Student: The target is an HTH arsR-type domain-containing protein from Actinomycetes, possibly just one domain of it: MSDGALWSALADPHRRAIVALLLERPRPVGEIVEACGLSQPSTSKHLKVLREAGLVRVRQDAQRRVYALDPAPIAELDAWLAPYRKLWNRSLDALGRRLDETAPDDPEED

The starting binder is an antibody Fv, numbered sequentially along each chain: VH: QVQLVQSGAEVKKPGASVKVSCKASGYTFTGSYLHWVRQAPGQGLEWMGEIYYYDGKTNYNEKFKSRVTMTRDTSTSTVYMELSSLRSEDTAVYYCARDIGFSALDLWGQGTTVTVSS VL: DIQMTQSPSSLSASVGDRVTITCRASQGIERDLAWYQQKPGKAPKLLIYSASYLHTGVPSRFSGSGSGTDFTFTISSLQPEDIATYYCQQYFTTPSTFGQGTKLEIK

Modelled complex:
Amino acid sequence: MSDGALWSALADPHRRAIVALLLERPRPVGEIVEACGLSQPSTSKHLKVLREAGLVRVRQDAQRRVYALDPAPIAELDAWLAPYRKLWNRSLDALGRRLDETAPDDPEED
Amino acid sequence: QVQLVQSGAEVKKPGASVKVSCKASGYTFTGSYLHWVRQAPGQGLEWMGEIYYYDGKTNYNEKFKSRVTMTRDTSTSTVYMELSSLRSEDTAVYYCARDIGFSALDLWGQGTTVTVSS
Amino acid sequence: DIQMTQSPSSLSASVGDRVTITCRASQGIERDLAWYQQKPGKAPKLLIYSASYLHTGVPSRFSGSGSGTDFTFTISSLQPEDIATYYCQQYFTTPSTFGQGTKLEIK
């Protein structure tokens, strides 16, 4: 799947809310509709966008359709963030070294 | 840690029933499907069915549907599989397993050996 | 029911070899295929899901590819601890079905 589809799918706050619901557990479509507070057609459009982006899958569970989160695109997003975490960690390491190099005797005991 | 711990080995006679337990731990929310898969000696894996832990809804392999019952007890984080009218060909290791939301099985119990002999 | 056919049924290879196992579905299953490793006396262990995604903690020498009906599992450089039986599984439709297994041995 393309990076553009993933980012576009997550740009909408309703779609992020749906993803958060599915992070907790798989849910039948009726529960998603109720939880979102949107019309059924609007919820279905959001689910279509999420499914086409690969963020959710649907399975037939007896007489109902159950949506679940697919962890793979989230893992790709996490990998995209890794260089930024390295940059932040270098900044924290530099701060730690500065604190170690310049740490005075603690003037307060609590 | 998330673990699935199954009940101990069983020896049964033909025509009897067996009920195997599988205890899940480490869940604060248990929105998983739990599956039962068996393996006869020297043979491959055979899917028996699944139960959605949250609401207890089941889907059974038609091969077993008349003889299998899967249930769950949310107060003890336990699922059960009962197989009735046992035959010698039901001799197998029975596994419970959790899926990742779409039926790939990422956590397996240790297996329960059921031996059916006269 | 969807029948899964694995090939070969057994395989002998040397440490460091590239090992390839195939799995064919009797009808299209999109990418709903998993690969498992099972060592004697133990439960199966998930290696790969959705045909090509490595499960958490699985070494990168394992890989998978394919879609539709033809799928491939590869160990890029065989290690001694990879002695096991390997199974594919389709989860596209109920009942979920497994291949017959491929027993991998080290020469």

Tutor: Every structure and binding outcome here comes from computation, not from measurement.

Student: The first round is heavy-chain Y54->G. The tyrosine lies against target R25 and hydrogen-bonds to it. Does the mutation weaken or strengthen predicted binding?

Tutor: It greatly weakens predicted binding, so the starting design remains the incumbent. The variant has no reliable placement on the target. Glycine removes both the ring and the hydroxyl, which probably leaves that arginine without a partner.

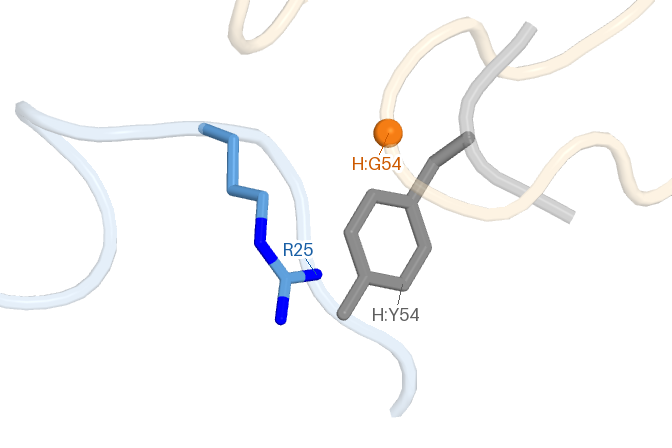
Heavy-chain Y54->G beside target R25, with the old side chain gray, the new one orange and target residues blue. In every panel, a dashed line is a polar contact in that particular model; the text goes by what most predictions agree on, which may be fewer bonds.

Student: The next round combines heavy-chain Y54->V, D99->S and F102->Q. Y54 meets target R25, D99 forms a salt bridge with target R59, and F102 rests against target R57 and P71. Is this variant expected to bind less well than the incumbent?

Tutor: Yes, far weaker binding is predicted, and the incumbent stays. No dependable complex emerges. Two aromatic rings and a charge disappear together, so we cannot apportion the blame.

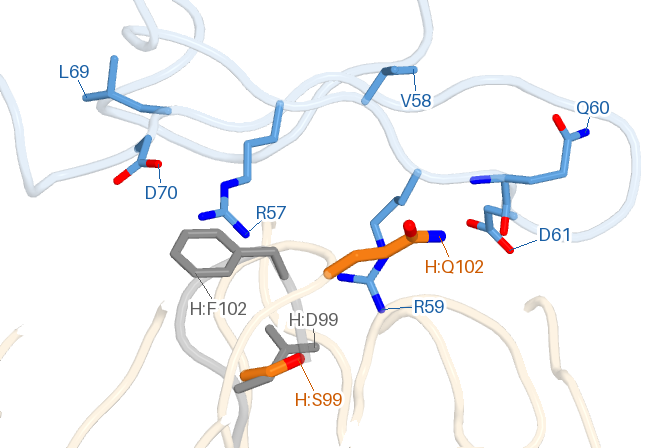
Heavy-chain F102->Q and D99->S, laid onto the earlier design's pose, near target R57, R59 and D61.

Student: Heavy-chain Y33 lies against target R59 and D61 and hydrogen-bonds to D61. Does Y33->K leave predicted binding unchanged?

Tutor: No, predicted binding goes down, and the mutation is dropped. The lysine finds no lasting partner. Heavy-chain Y52 loses its hydrogen bond to the backbone of target P26 and leans on D61, while heavy-chain S103 meets target P71 and the light-chain Y91 backbone bonds to target R59. These gains apparently cannot replace the ring, and nearby R59 may repel the added positive charge.

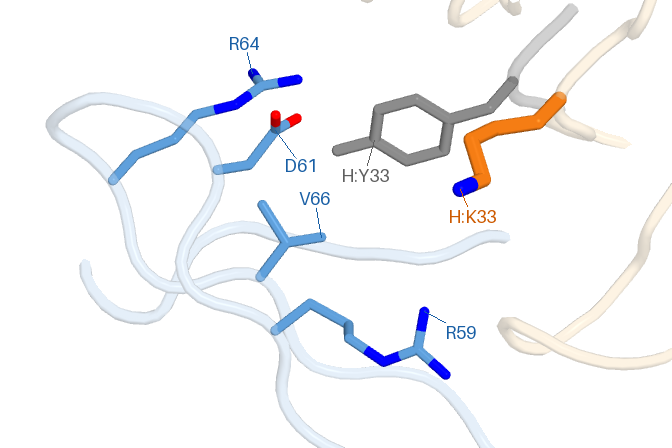
Heavy-chain Y33->K near target R59, D61, R64 and V66.

Student: Now take heavy-chain G31->N with light-chain D32->N and Y49->E. G31 grazes target R25 and P26, D32 forms a salt bridge with target R57, and Y49 rests on target P71. Is this version predicted to be a better binder?

Tutor: No, it is predicted to be a much poorer one, with no trustworthy binding arrangement, and we keep the incumbent. Neutralizing the salt bridge or putting a charge against the nonpolar proline could each hurt, but this round cannot separate them.

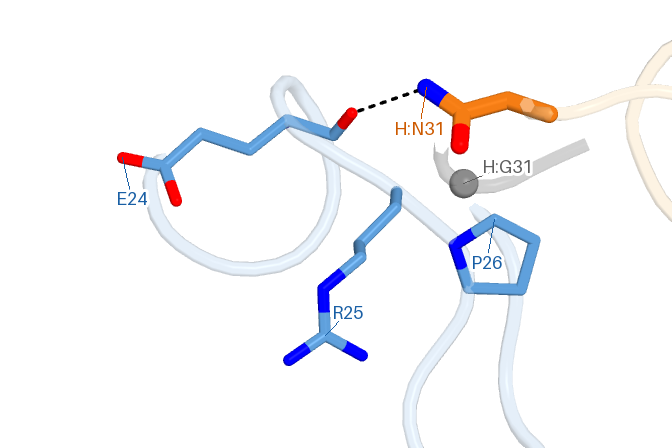
Heavy-chain G31->N near target E24, R25 and P26.

Student: Heavy-chain Y52 hydrogen-bonds to the backbone of target P26. What happens to modelled affinity with Y52->T?

Tutor: Predicted affinity falls sharply, so the mutation is discarded. The model cannot settle on a complex. Threonine has a hydroxyl too, but probably holds it too close to its own backbone to span the gap.

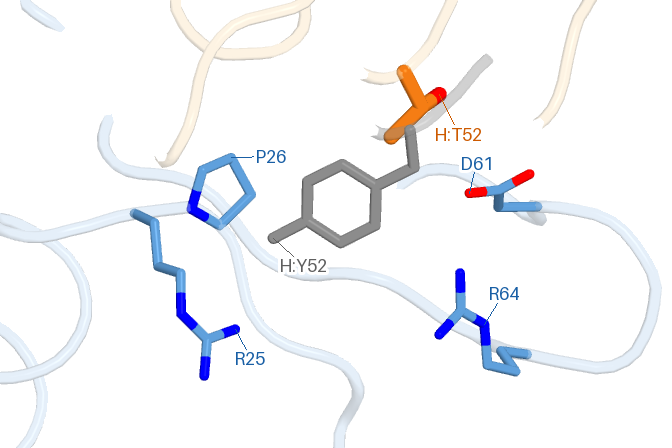
Heavy-chain Y52->T near target R25, P26, D61 and R64.

Student: Does heavy-chain Y52->S, replacing that same partner of target P26, weaken or strengthen predicted binding?

Tutor: It weakens computed binding severely, again with no reliable placement, and the incumbent stands. Both small alcohols fare badly, which suggests that the tyrosine's reach and ring matter beyond its hydroxyl.

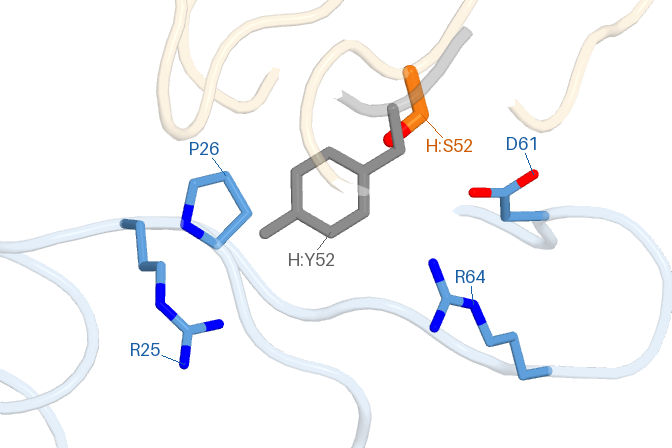
Heavy-chain Y52->S near target R25, P26, D61 and R64.

Student: Back at heavy-chain Y54, which covers and hydrogen-bonds to target R25, is the Y54->M variant expected to bind less well?

Tutor: Yes, much weaker binding is predicted, and we leave it behind. Its position on the target is uncertain. Methionine offers bulk but lacks the flat aromatic face and hydroxyl that seem to suit this arginine.

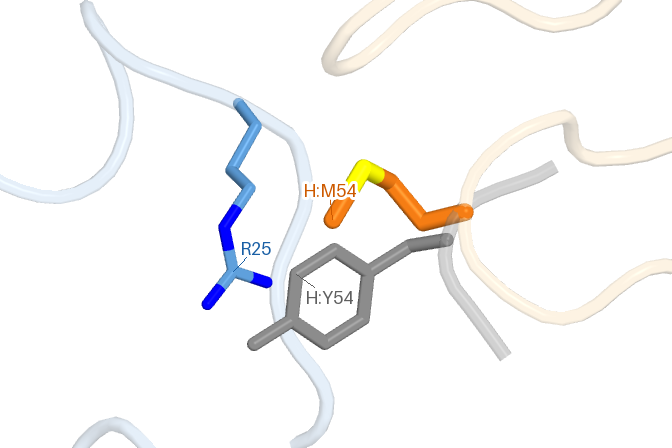
Heavy-chain Y54->M beside target R25.

Student: This round joins heavy-chain K57->R with light-chain D32->W and P95->T. K57 only brushes target D61 and R64, D32 has its salt bridge with target R57, and P95 has no persistent contact. Is computed binding unchanged?

Tutor: No, predicted binding goes up greatly, and this becomes the incumbent. The new heavy-chain arginine forms a salt bridge with target D61, despite the like charge of target R64 nearby. Light-chain W32 lies against target R57 and D70, and the backbones of light-chain Y91 and F92 now hydrogen-bond to target R57. Light-chain T95 still has no regular partner. A broad ring and backbone bonds may hold target R57 better than the aspartate did, but no single mutation can take the credit.

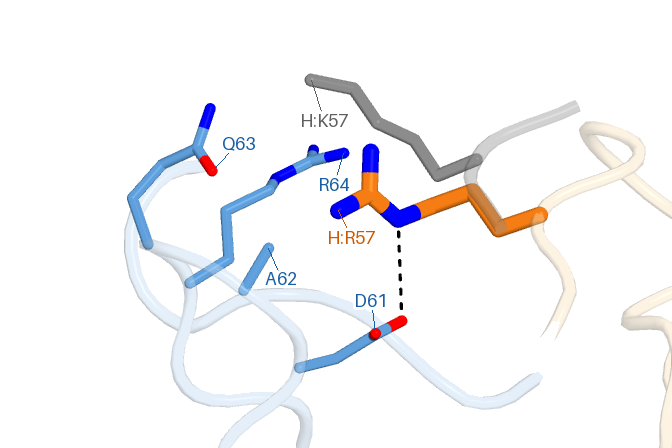
Heavy-chain K57->R near target D61, A62, Q63 and R64.

Student: Heavy-chain L34 makes no lasting contact with the target. Is the L34->M version expected to be a better binder than the new incumbent?

Tutor: No, they are predicted to be on par, so leucine stays. Methionine does not engage the target either, and this looks like a conservative swap outside the interface.

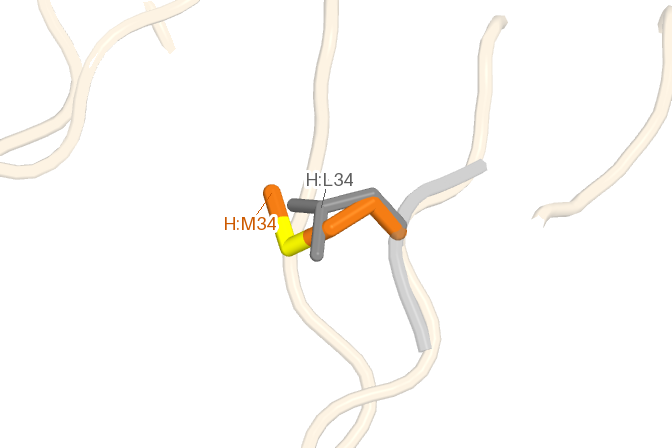
Heavy-chain L34->M, with no target residue close enough to draw.

Student: Heavy-chain G101 lightly touches target P26, A68 and L69. What happens to predicted affinity with G101->R?

Tutor: Modelled affinity falls, and glycine is retained. The arginine hydrogen-bonds to the backbone of target L23, heavy-chain N59 bonds to target D61, and heavy-chain F102 meets target P26. However, light-chain Y49 loses target P71. A long side chain here may crowd the interface and shift the fit, so added bonds need not help.

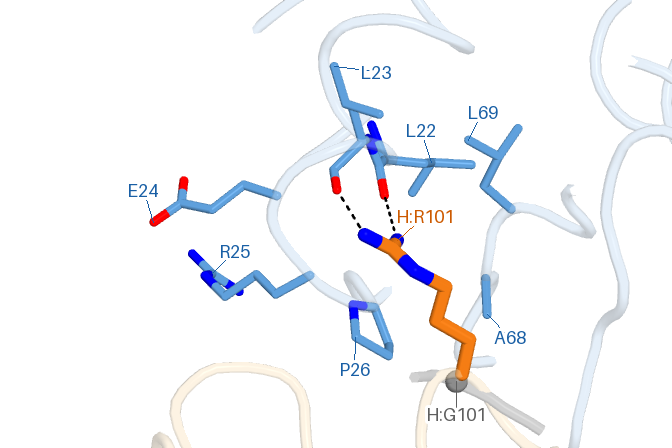
Heavy-chain G101->R near target L23, P26, A68 and L69.

Student: Does heavy-chain Y54->R, replacing the ring and hydrogen bond at target R25, weaken or strengthen modelled binding?

Tutor: It weakens predicted binding greatly and is not kept. No credible complex appears. Like charges may repel, but glycine and methionine also do badly, so losing the tyrosine is the likelier common cause.

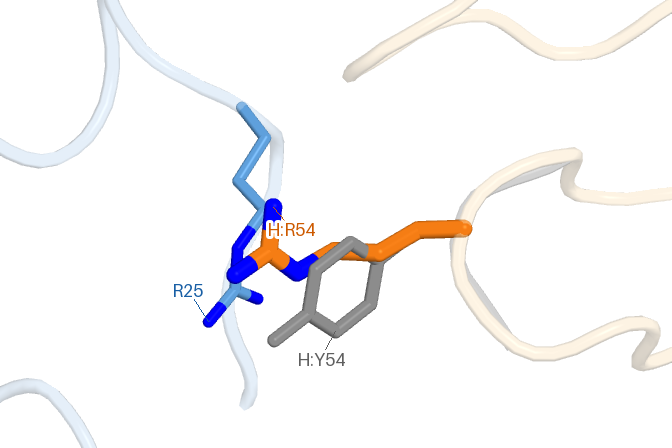
Heavy-chain Y54->R, laid onto the earlier design's pose, beside target R25.

Student: Heavy-chain D99 originally paired with target R59, but has no stable contact in the incumbent. Is the D99->P variant expected to bind less well?

Tutor: No, better binding is predicted, and it becomes the incumbent. Proline makes no regular contact itself, but heavy-chain Y52 gains a hydrogen bond to target R25, heavy-chain S103 settles against target P71, and light-chain T94 bonds to target R59. The effect is presumably indirect: proline may brace the CDR-H3 loop while removing a charge that no longer pairs with the target.

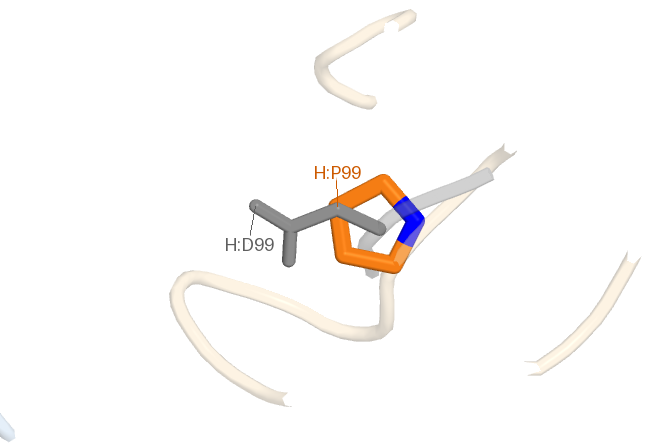
Heavy-chain D99->P, with no target residue close enough to draw.

Student: Heavy-chain L34 still sits clear of the target. Does L34->M leave computed binding unchanged on this incumbent?

Tutor: Yes, predicted binding is about the same, and leucine remains. Methionine again has no target partner. The bond from heavy-chain Y52 to target R25 disappears, so it seems to contribute little.

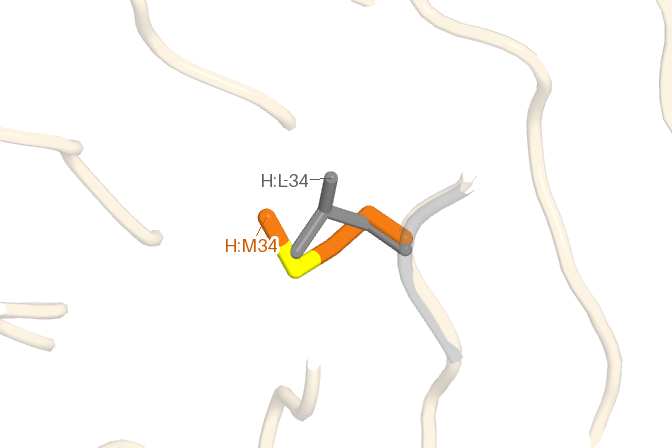
Heavy-chain L34->M, with no target residue near enough to show.

Student: Next is heavy-chain G31->N alone, where glycine skims target R25 and P26. Is that predicted to be a better binder?

Tutor: No, the two are on par in the predictions, so the incumbent holds. Asparagine rests against target E24, while heavy-chain Y52 loses its bond to R25. This tolerance points toward the light-chain mutations as the trouble in the earlier combination, though the background has since changed.

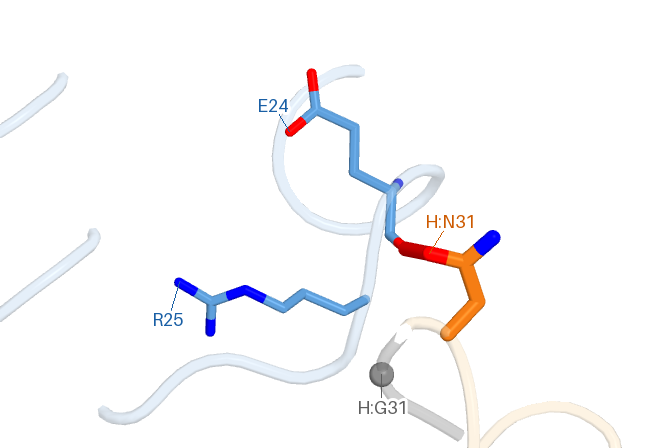
Heavy-chain G31->N near target E24 and R25.

Student: Heavy-chain F102 now nestles among target R57, V58, R59, V66, Y67 and A68, and its backbone hydrogen-bonds to R57. What happens to predicted affinity with F102->W?

Tutor: Expected affinity falls, so phenylalanine stays. Tryptophan keeps most of those neighbors but loses V58 and the backbone bond, and light-chain T94 loses its bond to target R59. The larger ring probably cannot seat as snugly against these strands.

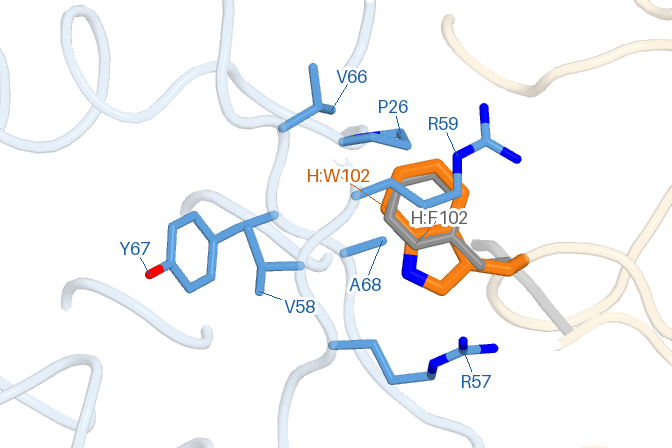
Heavy-chain F102->W among target R57, V58, R59, V66, Y67 and A68.

Student: Light-chain Y91 hydrogen-bonds to target R57 through its backbone. Does Y91->E weaken or strengthen computed binding?

Tutor: It weakens predicted binding and is set aside. That backbone bond survives, and heavy-chain N59 gains one to target D61. But heavy-chain F102 loses its bond to target R57, heavy-chain S103 leaves target P71, and light-chain T94 loses its bond to target R59. The ring may support the neighboring loops, and glutamate forms no salt bridge to compensate.

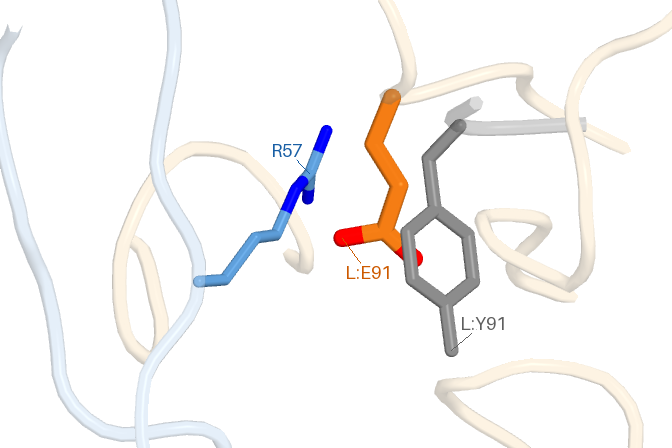
Light-chain Y91->E beside target R57.

Student: Heavy-chain Y53 has no consistent contact with the target. Is the Y53->P variant expected to bind less well than the incumbent?

Tutor: No, better binding is predicted, giving us a new incumbent. Proline has no lasting contact either, and heavy-chain Y52 loses its bond to target R25, so contacts do not explain the gain. Perhaps proline steadies the loop between heavy-chain Y52 and Y54.

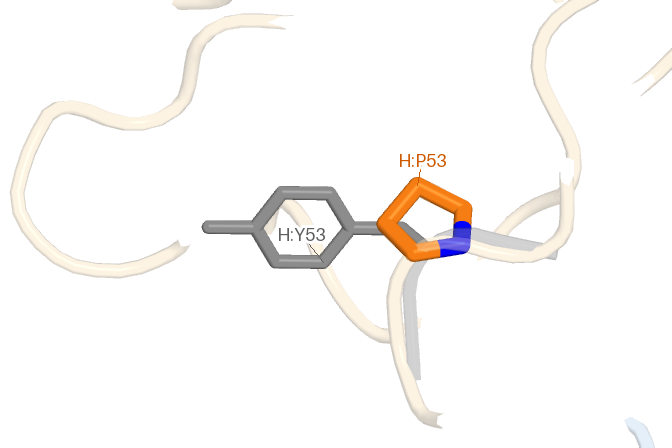
Heavy-chain Y53->P, with no target residue close enough to draw.

Student: Heavy-chain F102 still bonds to target R57 and sits against R57 to R59 and V66 to A68. Does F102->P leave modelled binding unchanged?

Tutor: No, predicted binding goes down steeply, with no convincing complex, and the incumbent stays. Proline removes the aromatic ring, lacks a backbone NH and restricts the loop. Together with tryptophan's result, this suggests a site closely fitted to phenylalanine.

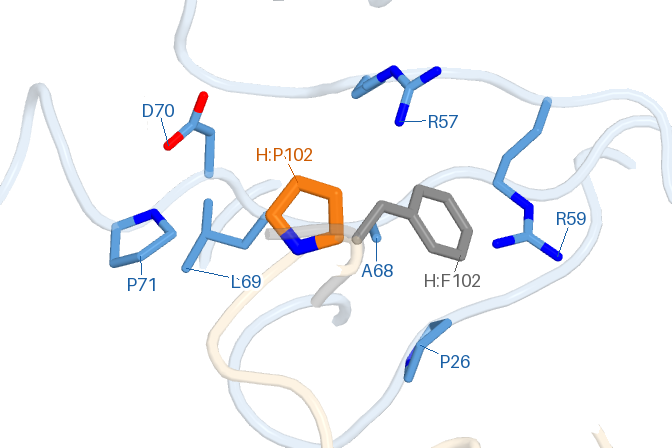
Heavy-chain F102->P near target R57, R59, A68 and P71.

Student: Which design comes out best overall?

Tutor: The one carrying heavy-chain Y53->P, K57->R and D99->P with light-chain D32->W and P95->T. It is predicted to bind far better than the start, with a confidently modelled interface.

Its sequence is: VH: QVQLVQSGAEVKKPGASVKVSCKASGYTFTGSYLHWVRQAPGQGLEWMGEIYPYDGRTNYNEKFKSRVTMTRDTSTSTVYMELSSLRSEDTAVYYCARPIGFSALDLWGQGTTVTVSS VL: DIQMTQSPSSLSASVGDRVTITCRASQGIERWLAWYQQKPGKAPKLLIYSASYLHTGVPSRFSGSGSGTDFTFTISSLQPEDIATYYCQQYFTTTSTFGQGTKLEIK

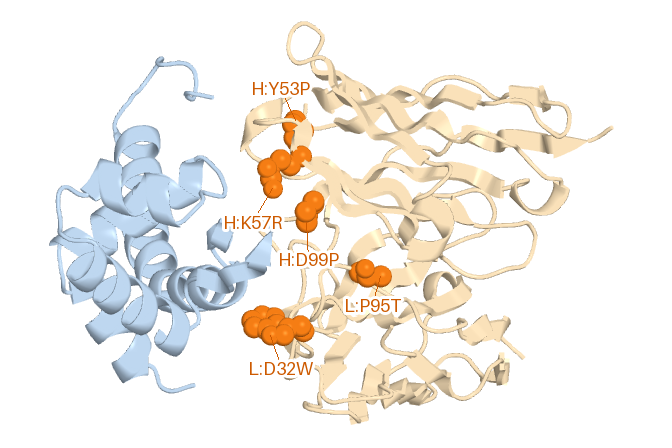
The whole final complex, with the target pale blue, the binder pale orange and side chains that differ from the start as orange spheres.

Student: So what does this target want from a binder?

Tutor: The predictions favor aromatic rings against its arginines and prolines. Heavy-chain Y54 covers target R25, heavy-chain Y52 and Y33 meet target P26, and heavy-chain F102 fits the strands around target R57 and V66. Target R57 also takes the ring of light-chain W32 and backbone bonds from light-chain Y91 and F92. Light-chain Y49 and Y53 cover the helix at target P71, A72 and E76.

Complementary charges complete the modelled interface: heavy-chain E50 with target R59, heavy-chain D55 with target R64, and heavy-chain R57 with target D61. Of these three binder residues, only the arginine comes from a mutation, and it is never tested alone.

Proline is favored at heavy-chain 53 and 99, where the side chains have no lasting target contact, but not at 102. The predictions argue against shrinking heavy-chain Y52, replacing heavy-chain Y54 or F102, putting arginine at heavy-chain 101, or trading the rings of heavy-chain Y33 and light-chain Y91 for charges.